The target is a bis(5-adenosyl)-triphosphatase-like protein from Cyclospora cayetanensis: MKQSILNHLSRWLCTSAPQEDFMFGPWKIPAREVFFMSPLSYATVNLKPVLPGHTLVIPRRNVEKLSELTSEEIADLFTAVQSVGELVRRMHNRQGLTVSVQDGAEAGQTVPHVHVHVLPRSSSDFKRNDEVYEAIDATDMNRESHSGPDCEERPPRTSEEMAQEADALRVFGQKLILENAATLDAP

The starting design is a 63-residue helical minibinder: MLTLEEYYEMLDLLEKIAKKPSPDIYERTKAFKAEIEKVEDEAEAKKRISAFLAEMIDELQAQ

Folding the sequences together gives this model.
């Protein structure tokens, strides 16, 4: 992992659940589901993940479109995406990453708040690579099963399951932090 | 998700990185490792290790 990413993750990873809930459009994200908090962004686990490790990175300010973000917010958001991406990719032992933004209702945005989908990927997790985008659309739009010929409806996860995943991400991130610190202090 | 063995590896890492800059955290980590070996329930051990690690990492970052 690149040292700058490790340094950023070390600085902003939550070591325990945050002290307060966050907003995602009109919805409240329980603090227990948040595992990463940069100065202008946060990351949360997904109610209906399309793949293991499917997470969201969200600017703290409630803005609907990418064009409404300041340069500082864009930089903070995508630096957080970079760190969160490395975290989930390593936790799930995956080689690839899908990063996706549905900017506007016309692109499938159903919650009117900028959010970046971050998914760890392997070479055969879907039959066709583009099926991941259809699955994201289905989850974001109506909380139904992802689209596809033999798509099976999936129930949303429980609050406890989501909190357990966020805690697992925090603990795994702590491991990466400790490993990095040990490398820096080696004689 | 993480195994108990992985949690113990994290305690070893914490002990190593704390030795020079944080003698207090170093000694507390050694004492915690000795006490946690006595806990037979795996889920309880993981819970206690997780809480201890979060506290110590917060203290290290506050220095």
């Amino acid at each position: 992992m690149k040292q700058s990413i490790l340094n950023h993750l070390s600085r902003w990873l939550c070591t325990s659940a945050p002290q307060e809930d966050f907003m995602f459009g009109p919805w409240k994200i329980p603090a227990r589901e948040v595992f990463f908090m940069s100065p202008l962004s946060y990351a949360t686990v997904n109610l209906k993940p399309v793949l293991p490790g499917h997470t969201l990175v969200i600017p703290r300010r409630n803005v609907e479109k990418l064009s409404e973000l300041t340069s500082e917010e864009i930089a903070d958001l995508f630096t957080a995406v970079q760190s969160v991406g490395e975290l989930v990719r390593r936790m799930h032992n995956r080689q690839g990453l899908t990063v996706s933004v549905q900017d506007g209702a016309e692109a499938g945005q159903t919650v009117p708040h900028v959010h970046v989908h971050v998914l760890p990927r392997s070479s055969s997790d879907f039959k066709r690579n583009d099926e991941v985008y259809e699955a994201i659309d289905a989850t974001d739009m109506n909380r139904e099963s992802h689209s596809g010929p033999d798509c099976e409806e999936r129930p949303p996860r429980t609050s406890e399951e989501m909190a357990q995943e966020a805690d697992a991400l925090r603990v795994f991130g702590q491991k990466l932090i400790l490993e990095n610190a040990a490398t820096l202090d080696a004689p | 998700m993480l195994t108990l063995e992985e949690y113990y590896e994290m305690l070893d890492l914490l002990e190593k990185i704390a030795k020079k800059p944080s003698p207090d955290i170093y000694e507390r980590t050694k004492a915690f490792k000795a006490e946690i070996e006595k806990v037979e329930d795996e889920a309880e051990a993981k819970k206690r290790i997780s809480a201890f690690l979060a506290e110590m990492i917060d203290e290290l970052q506050a220095q």

The site combines a target helix, around V171 to A182, with a stretch near the target's N-terminus, around S10 to T15. The binder's first helix lays Y7, M10, L13, L14 and I17 against that target helix. Its third helix brings A54, I57 and D58 to target T15, and Q61 to target S10. All structures and binding effects described here are computational predictions, not measurements. Each round alters the running best, initially the starting design.

What does I17P do in the binder's first helix?

Result: Predicted affinity falls sharply, and the swap is dropped. Isoleucine rests against target A181 and A182, whereas the proline variant cannot be placed reliably. Proline lacks a backbone NH and probably distorts the helix.

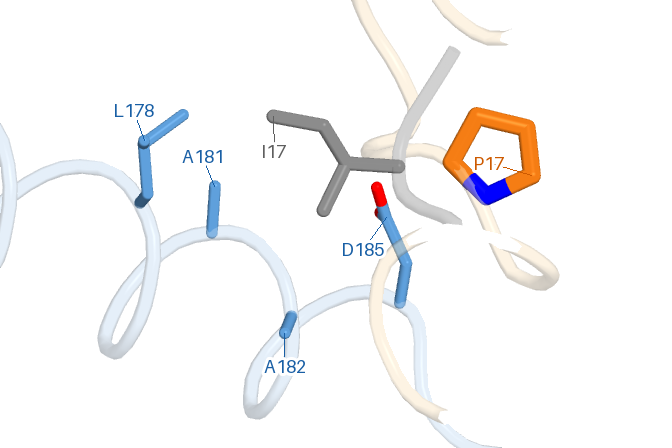
I17P overlaid on the earlier pose, with the old side chain gray, the new one orange, and target L178, A181, A182 and D185 blue. In every panel, a dashed line is a polar contact in that particular model; the discussion ignores those that don't recur across predictions.

How does A54Y fare in the third helix?

Result: It is strongly disfavored by the calculation, so alanine stays. The methyl group sits against target T15, and with tyrosine no dependable complex emerges. The ring may be too bulky here.

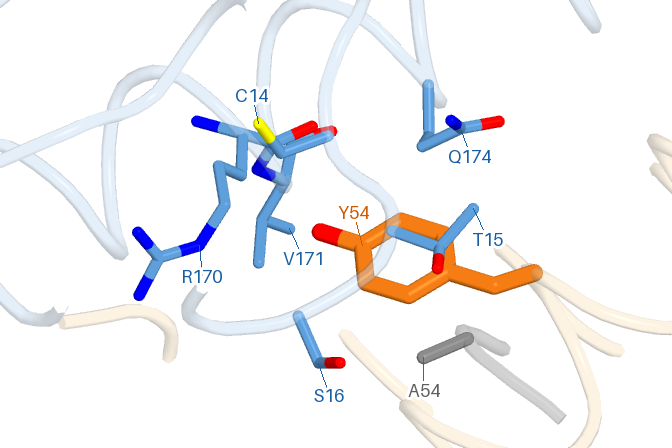
A54Y with target T15, S16, V171 and Q174.

What follows from I57K, a turn further along?

Result: The variant is predicted to bind far more weakly and is set aside. Isoleucine bridges target T15, Q174 and L178, while lysine leaves the binding arrangement uncertain. Burying a charge between these residues is likely costly.

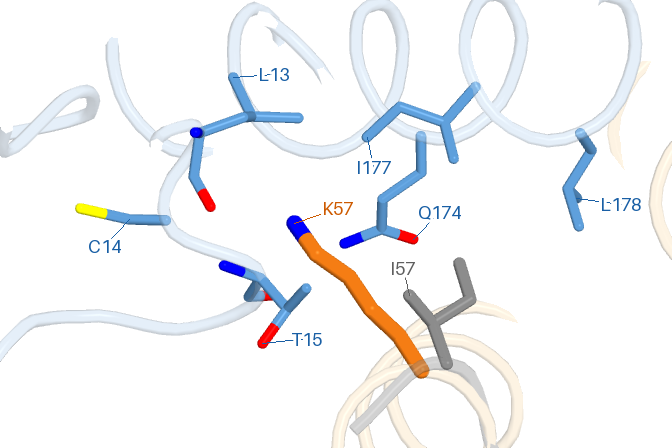
I57K overlaid on the earlier pose, with target T15, Q174, I177 and L178.

What if M10Q and A54Q come together?

Result: Predicted affinity is much lower, and neither is kept. Binder M10 normally meets target V171, Q174, K175 and L178, and A54 meets target T15. The double variant has no trustworthy placement, and this round cannot separate the two effects.

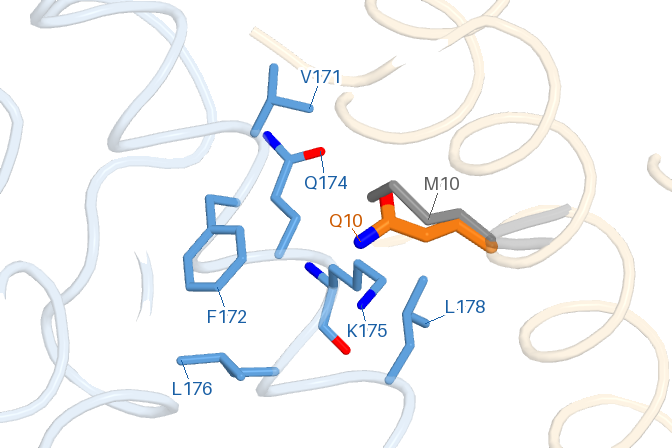
M10Q overlaid on the earlier pose, with target V171, Q174, K175 and L178.

And what does M10Q do alone?

Result: The modelled interface deteriorates severely, so methionine remains. Again the binder finds no convincing position. This swap suffices for a large loss, plausibly because a polar amide suits target V171 and L178 poorly.

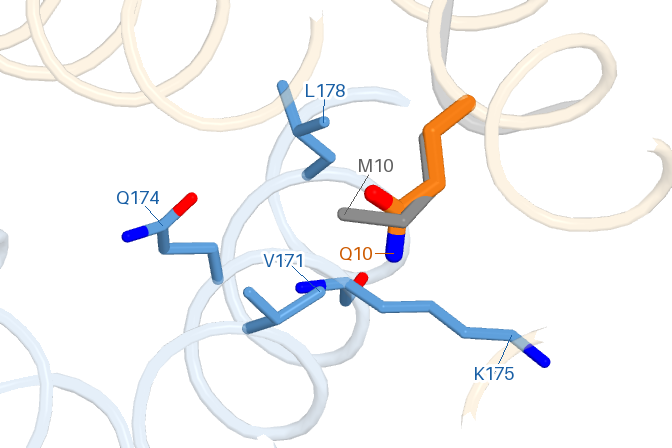
M10Q with target V171, Q174, K175 and L178.

What comes of Y8F, which removes a hydroxyl from the first helix?

Result: Predicted affinity rises greatly, and Y8F enters the running best. Neither ring makes lasting contact with the target, so the contacts do not explain the gain.

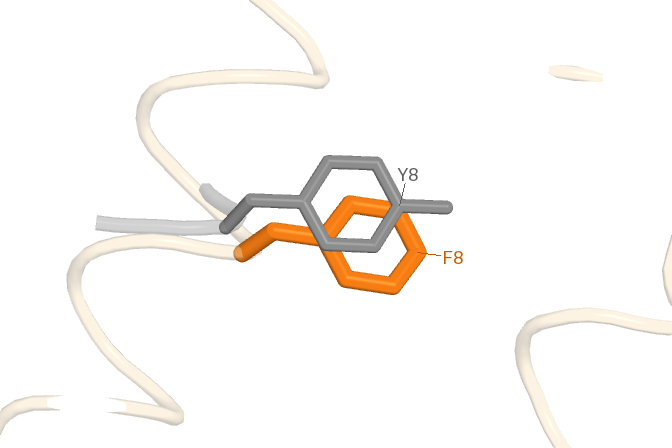
Y8F, with no target residue near enough to draw.

How does K47R, exchanging positive side chains in the third helix, compare?

Result: It is favored by the calculation and carried forward with Y8F. Neither lysine nor arginine consistently touches the target, leaving the reason open.

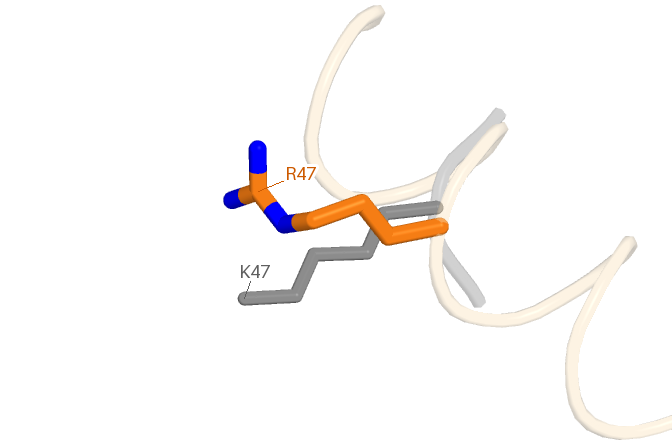
K47R, with no target residue within drawing range.

What happens when L13I is paired with I57S?

Result: Predicted affinity falls steeply, and both are discarded. Binder position 13 keeps target L178 but loses E179. Serine 57 only grazes target T15, where isoleucine also reaches Q174, I177 and L178, and a backbone hydrogen bond between binder S50 and target Q174 disappears. Reduced packing is a likely cause, though neither swap is isolated.

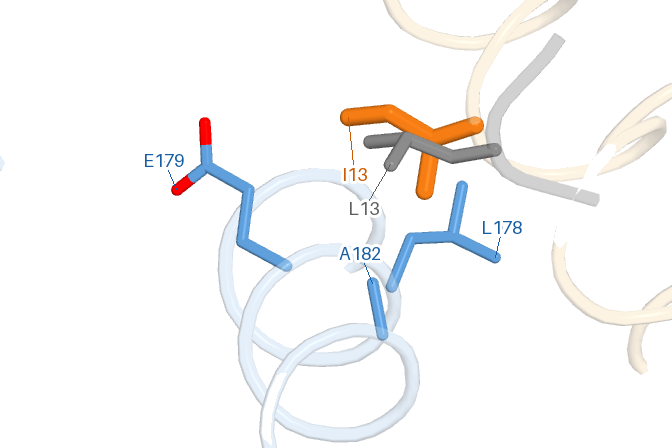
L13I with target L178, E179 and A182.

What does Q61R change near the binder's C-terminus?

Result: The modelled interface improves, and Q61R joins the running best. Glutamine hydrogen-bonds to the backbone of target S10, while arginine reaches the backbone of target S10, R11 and L13. Its length and donor-rich tip probably suit the carbonyls there. Binder L53 also gains contact with target L178.

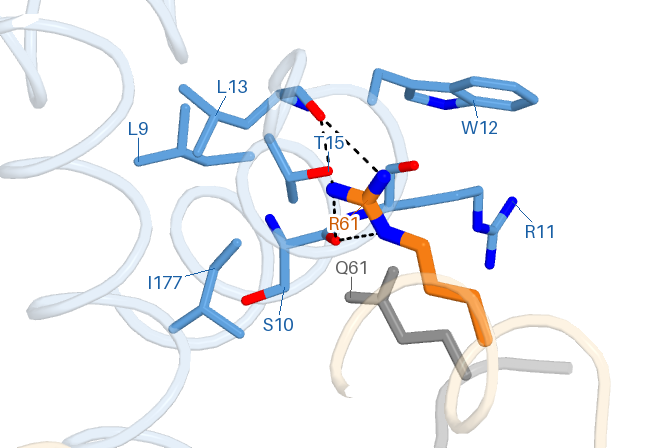
Q61R with target S10, R11, W12 and L13.

What if that position becomes alanine, in R61A?

Result: The design is predicted to bind much more weakly, so arginine stays. A methyl group cannot replace arginine's hydrogen bonds to the target backbone, which may be why no reliable binding mode appears.

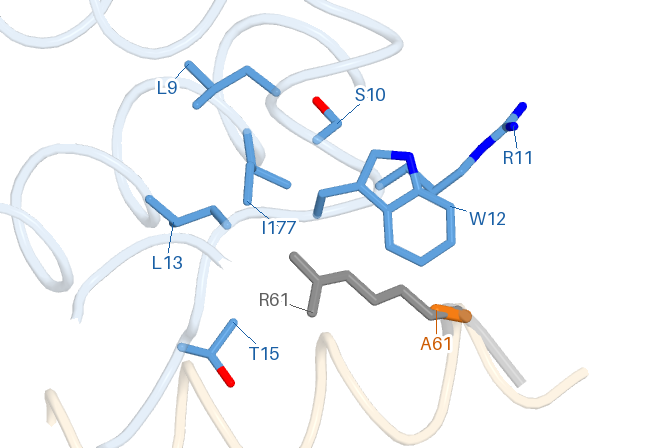
R61A overlaid on the earlier pose, with target S10, R11 and L13.

How does an aromatic ring, R61Y, behave there?

Result: Predicted affinity is far lower, and the swap is rejected. Tyrosine gives up the bonds to the target backbone and merely brushes target I177 and A181. Binder D58 gains packing against target T15, but binder S50, L53 and I57 lose their links to target Q174, L178 and I177, respectively.

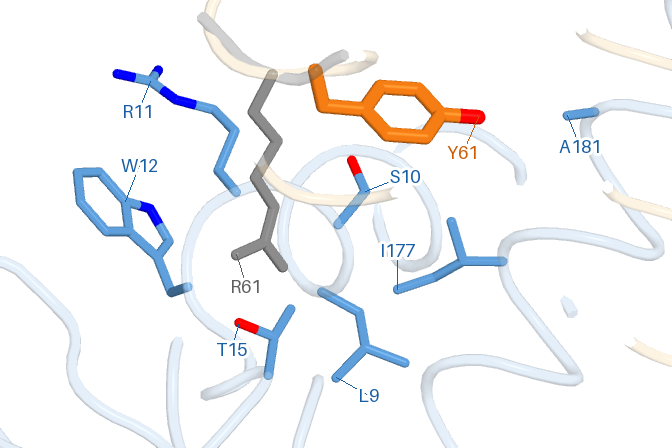
R61Y with target S10, R11, I177 and A181.

Back in the first helix, what does L14H do?

Result: The modelled interface deteriorates markedly, and leucine is retained. It lies against target L178, whereas the histidine variant has no well-defined placement. A more polar ring is presumably a poor partner for that leucine.

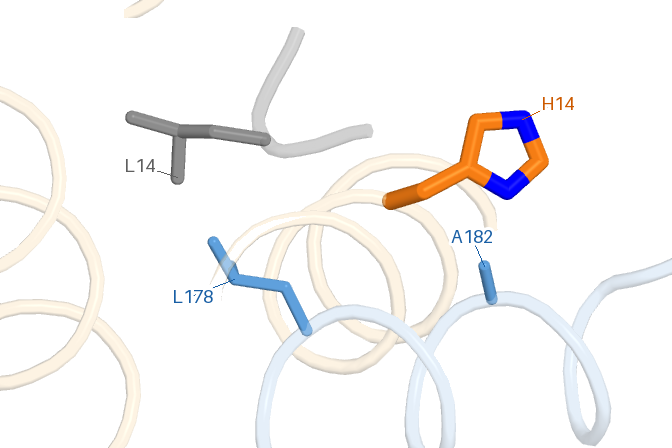
L14H overlaid on the earlier pose, with target L178 and A182.

What about K30I in the second helix?

Result: Predicted affinity is essentially unchanged, and the running best keeps lysine. Neither side chain engages the target steadily.

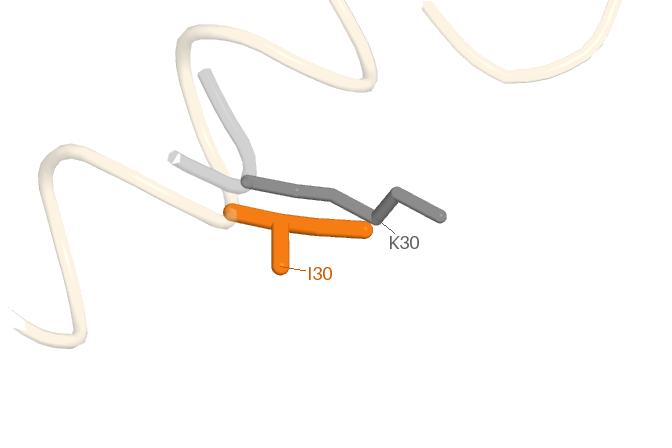
K30I, with no target residue close enough to show.

How do I17W and R61E fare together?

Result: The pair is heavily disfavored by the calculation and dropped. Tryptophan touches target L178 and A181 instead of A181 and A182. Glutamate contacts and hydrogen-bonds to target S10 but cannot donate to backbone carbonyls as arginine can. Binder K16 and D58 gain packing against target A182 and T15, while binder S50, L53 and I57 lose the same links as with R61Y. Either swap could contribute.

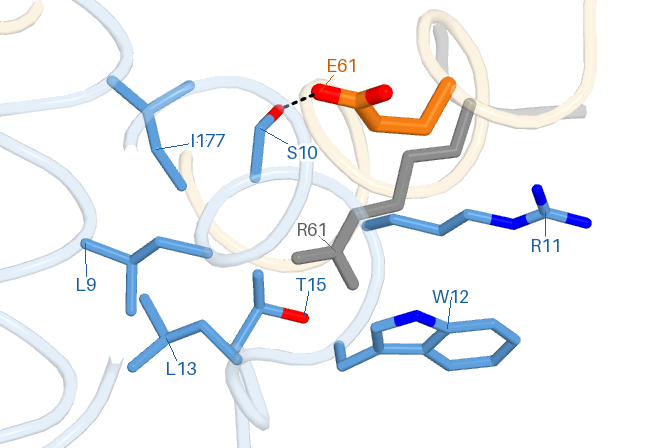
R61E with target S10, R11 and L13.

What does M10Q do now that Y8F, K47R and Q61R are present?

Result: Predicted affinity again falls sharply, and methionine stays. Glutamine retains target K175 and L178 but loses Q174. Binder S50 also loses its bond to target Q174, and binder L53 its contact with target L178. The preference for methionine thus holds in both backgrounds.

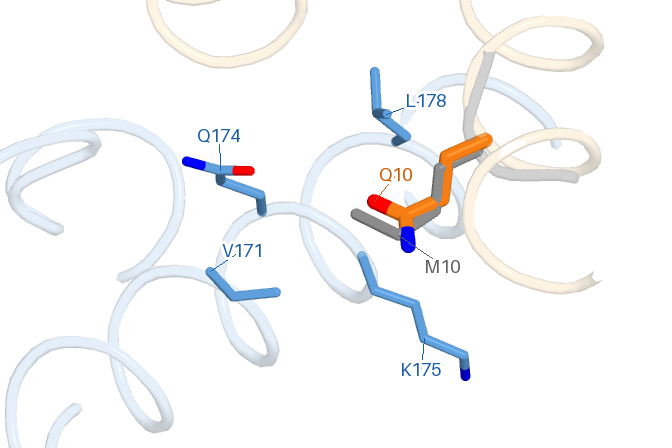
M10Q beside target V171, Q174, K175 and L178.

What is the effect of a negative charge from A54D?

Result: The variant is predicted to bind far more weakly and is not kept. Aspartate still meets target T15, but binder L2, S50 and L53 lose their links to target K175, Q174 and L178, respectively. Like tyrosine, it may be too large for close seating, and its charge could add to the cost.

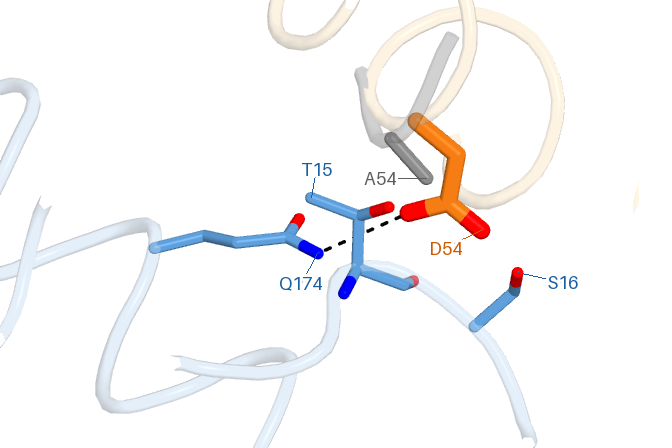
A54D with target T15, S16 and Q174.

What happens with E6D in the first helix and L53N in the third?

Result: Predicted affinity is higher, and both enter the running best. Binder position 6 loses its faint contact with target K175. Asparagine 53 only skims target Q174 and L178, where leucine packs against L178, while binder S50 gains contact with target V171. These changes do not clearly explain the gain, and neither swap can take sole credit.

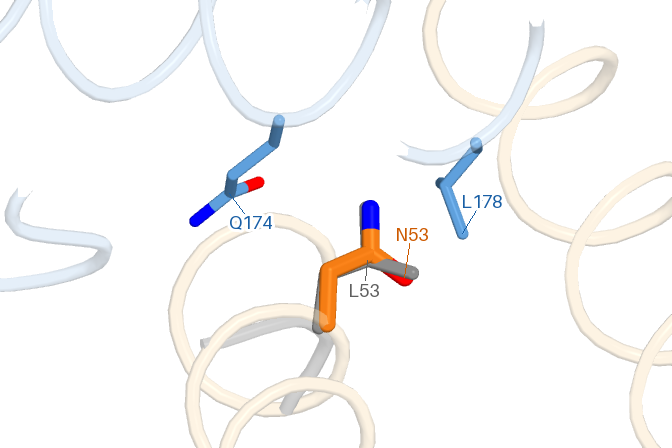
L53N with target Q174 and L178.

The best design overall carries E6D, Y8F, K47R, L53N and Q61R, and is predicted to bind far more tightly than the start, with a confidently modelled interface: MLTLEDYFEMLDLLEKIAKKPSPDIYERTKAFKAEIEKVEDEAEAKRRISAFNAEMIDELRAQ

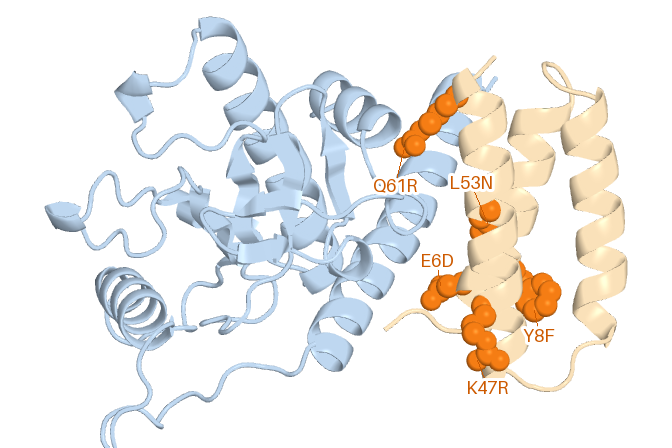
The whole final complex, with the target pale blue, the binder pale orange and side chains that differ from the start as orange spheres.

For this target, the predictions favor a nonpolar binder face gathered around target L178: methionine at 10, leucines at 13 and 14, and isoleucine at 57. Binder L2 and Y7 extend it toward target V171, and binder I17 toward target A181 and A182. Beside target T15, they favor a small alanine at 54, and the modelled interface retains hydrogen bonds from binder D58 to target T15 and from binder S50 to target Q174. At 61, arginine fares best of the residues tried, apparently by donating hydrogen bonds to the backbone around target S10 and L13.

The predictions disfavor polar or charged replacements at binder positions 10, 14 and 57, proline at 17, larger side chains at 54, and removal of R61. They also favor binder F8, R47 and the D6/N53 pair, which have little or no target contact, so positions outside the main binding face deserve attention too.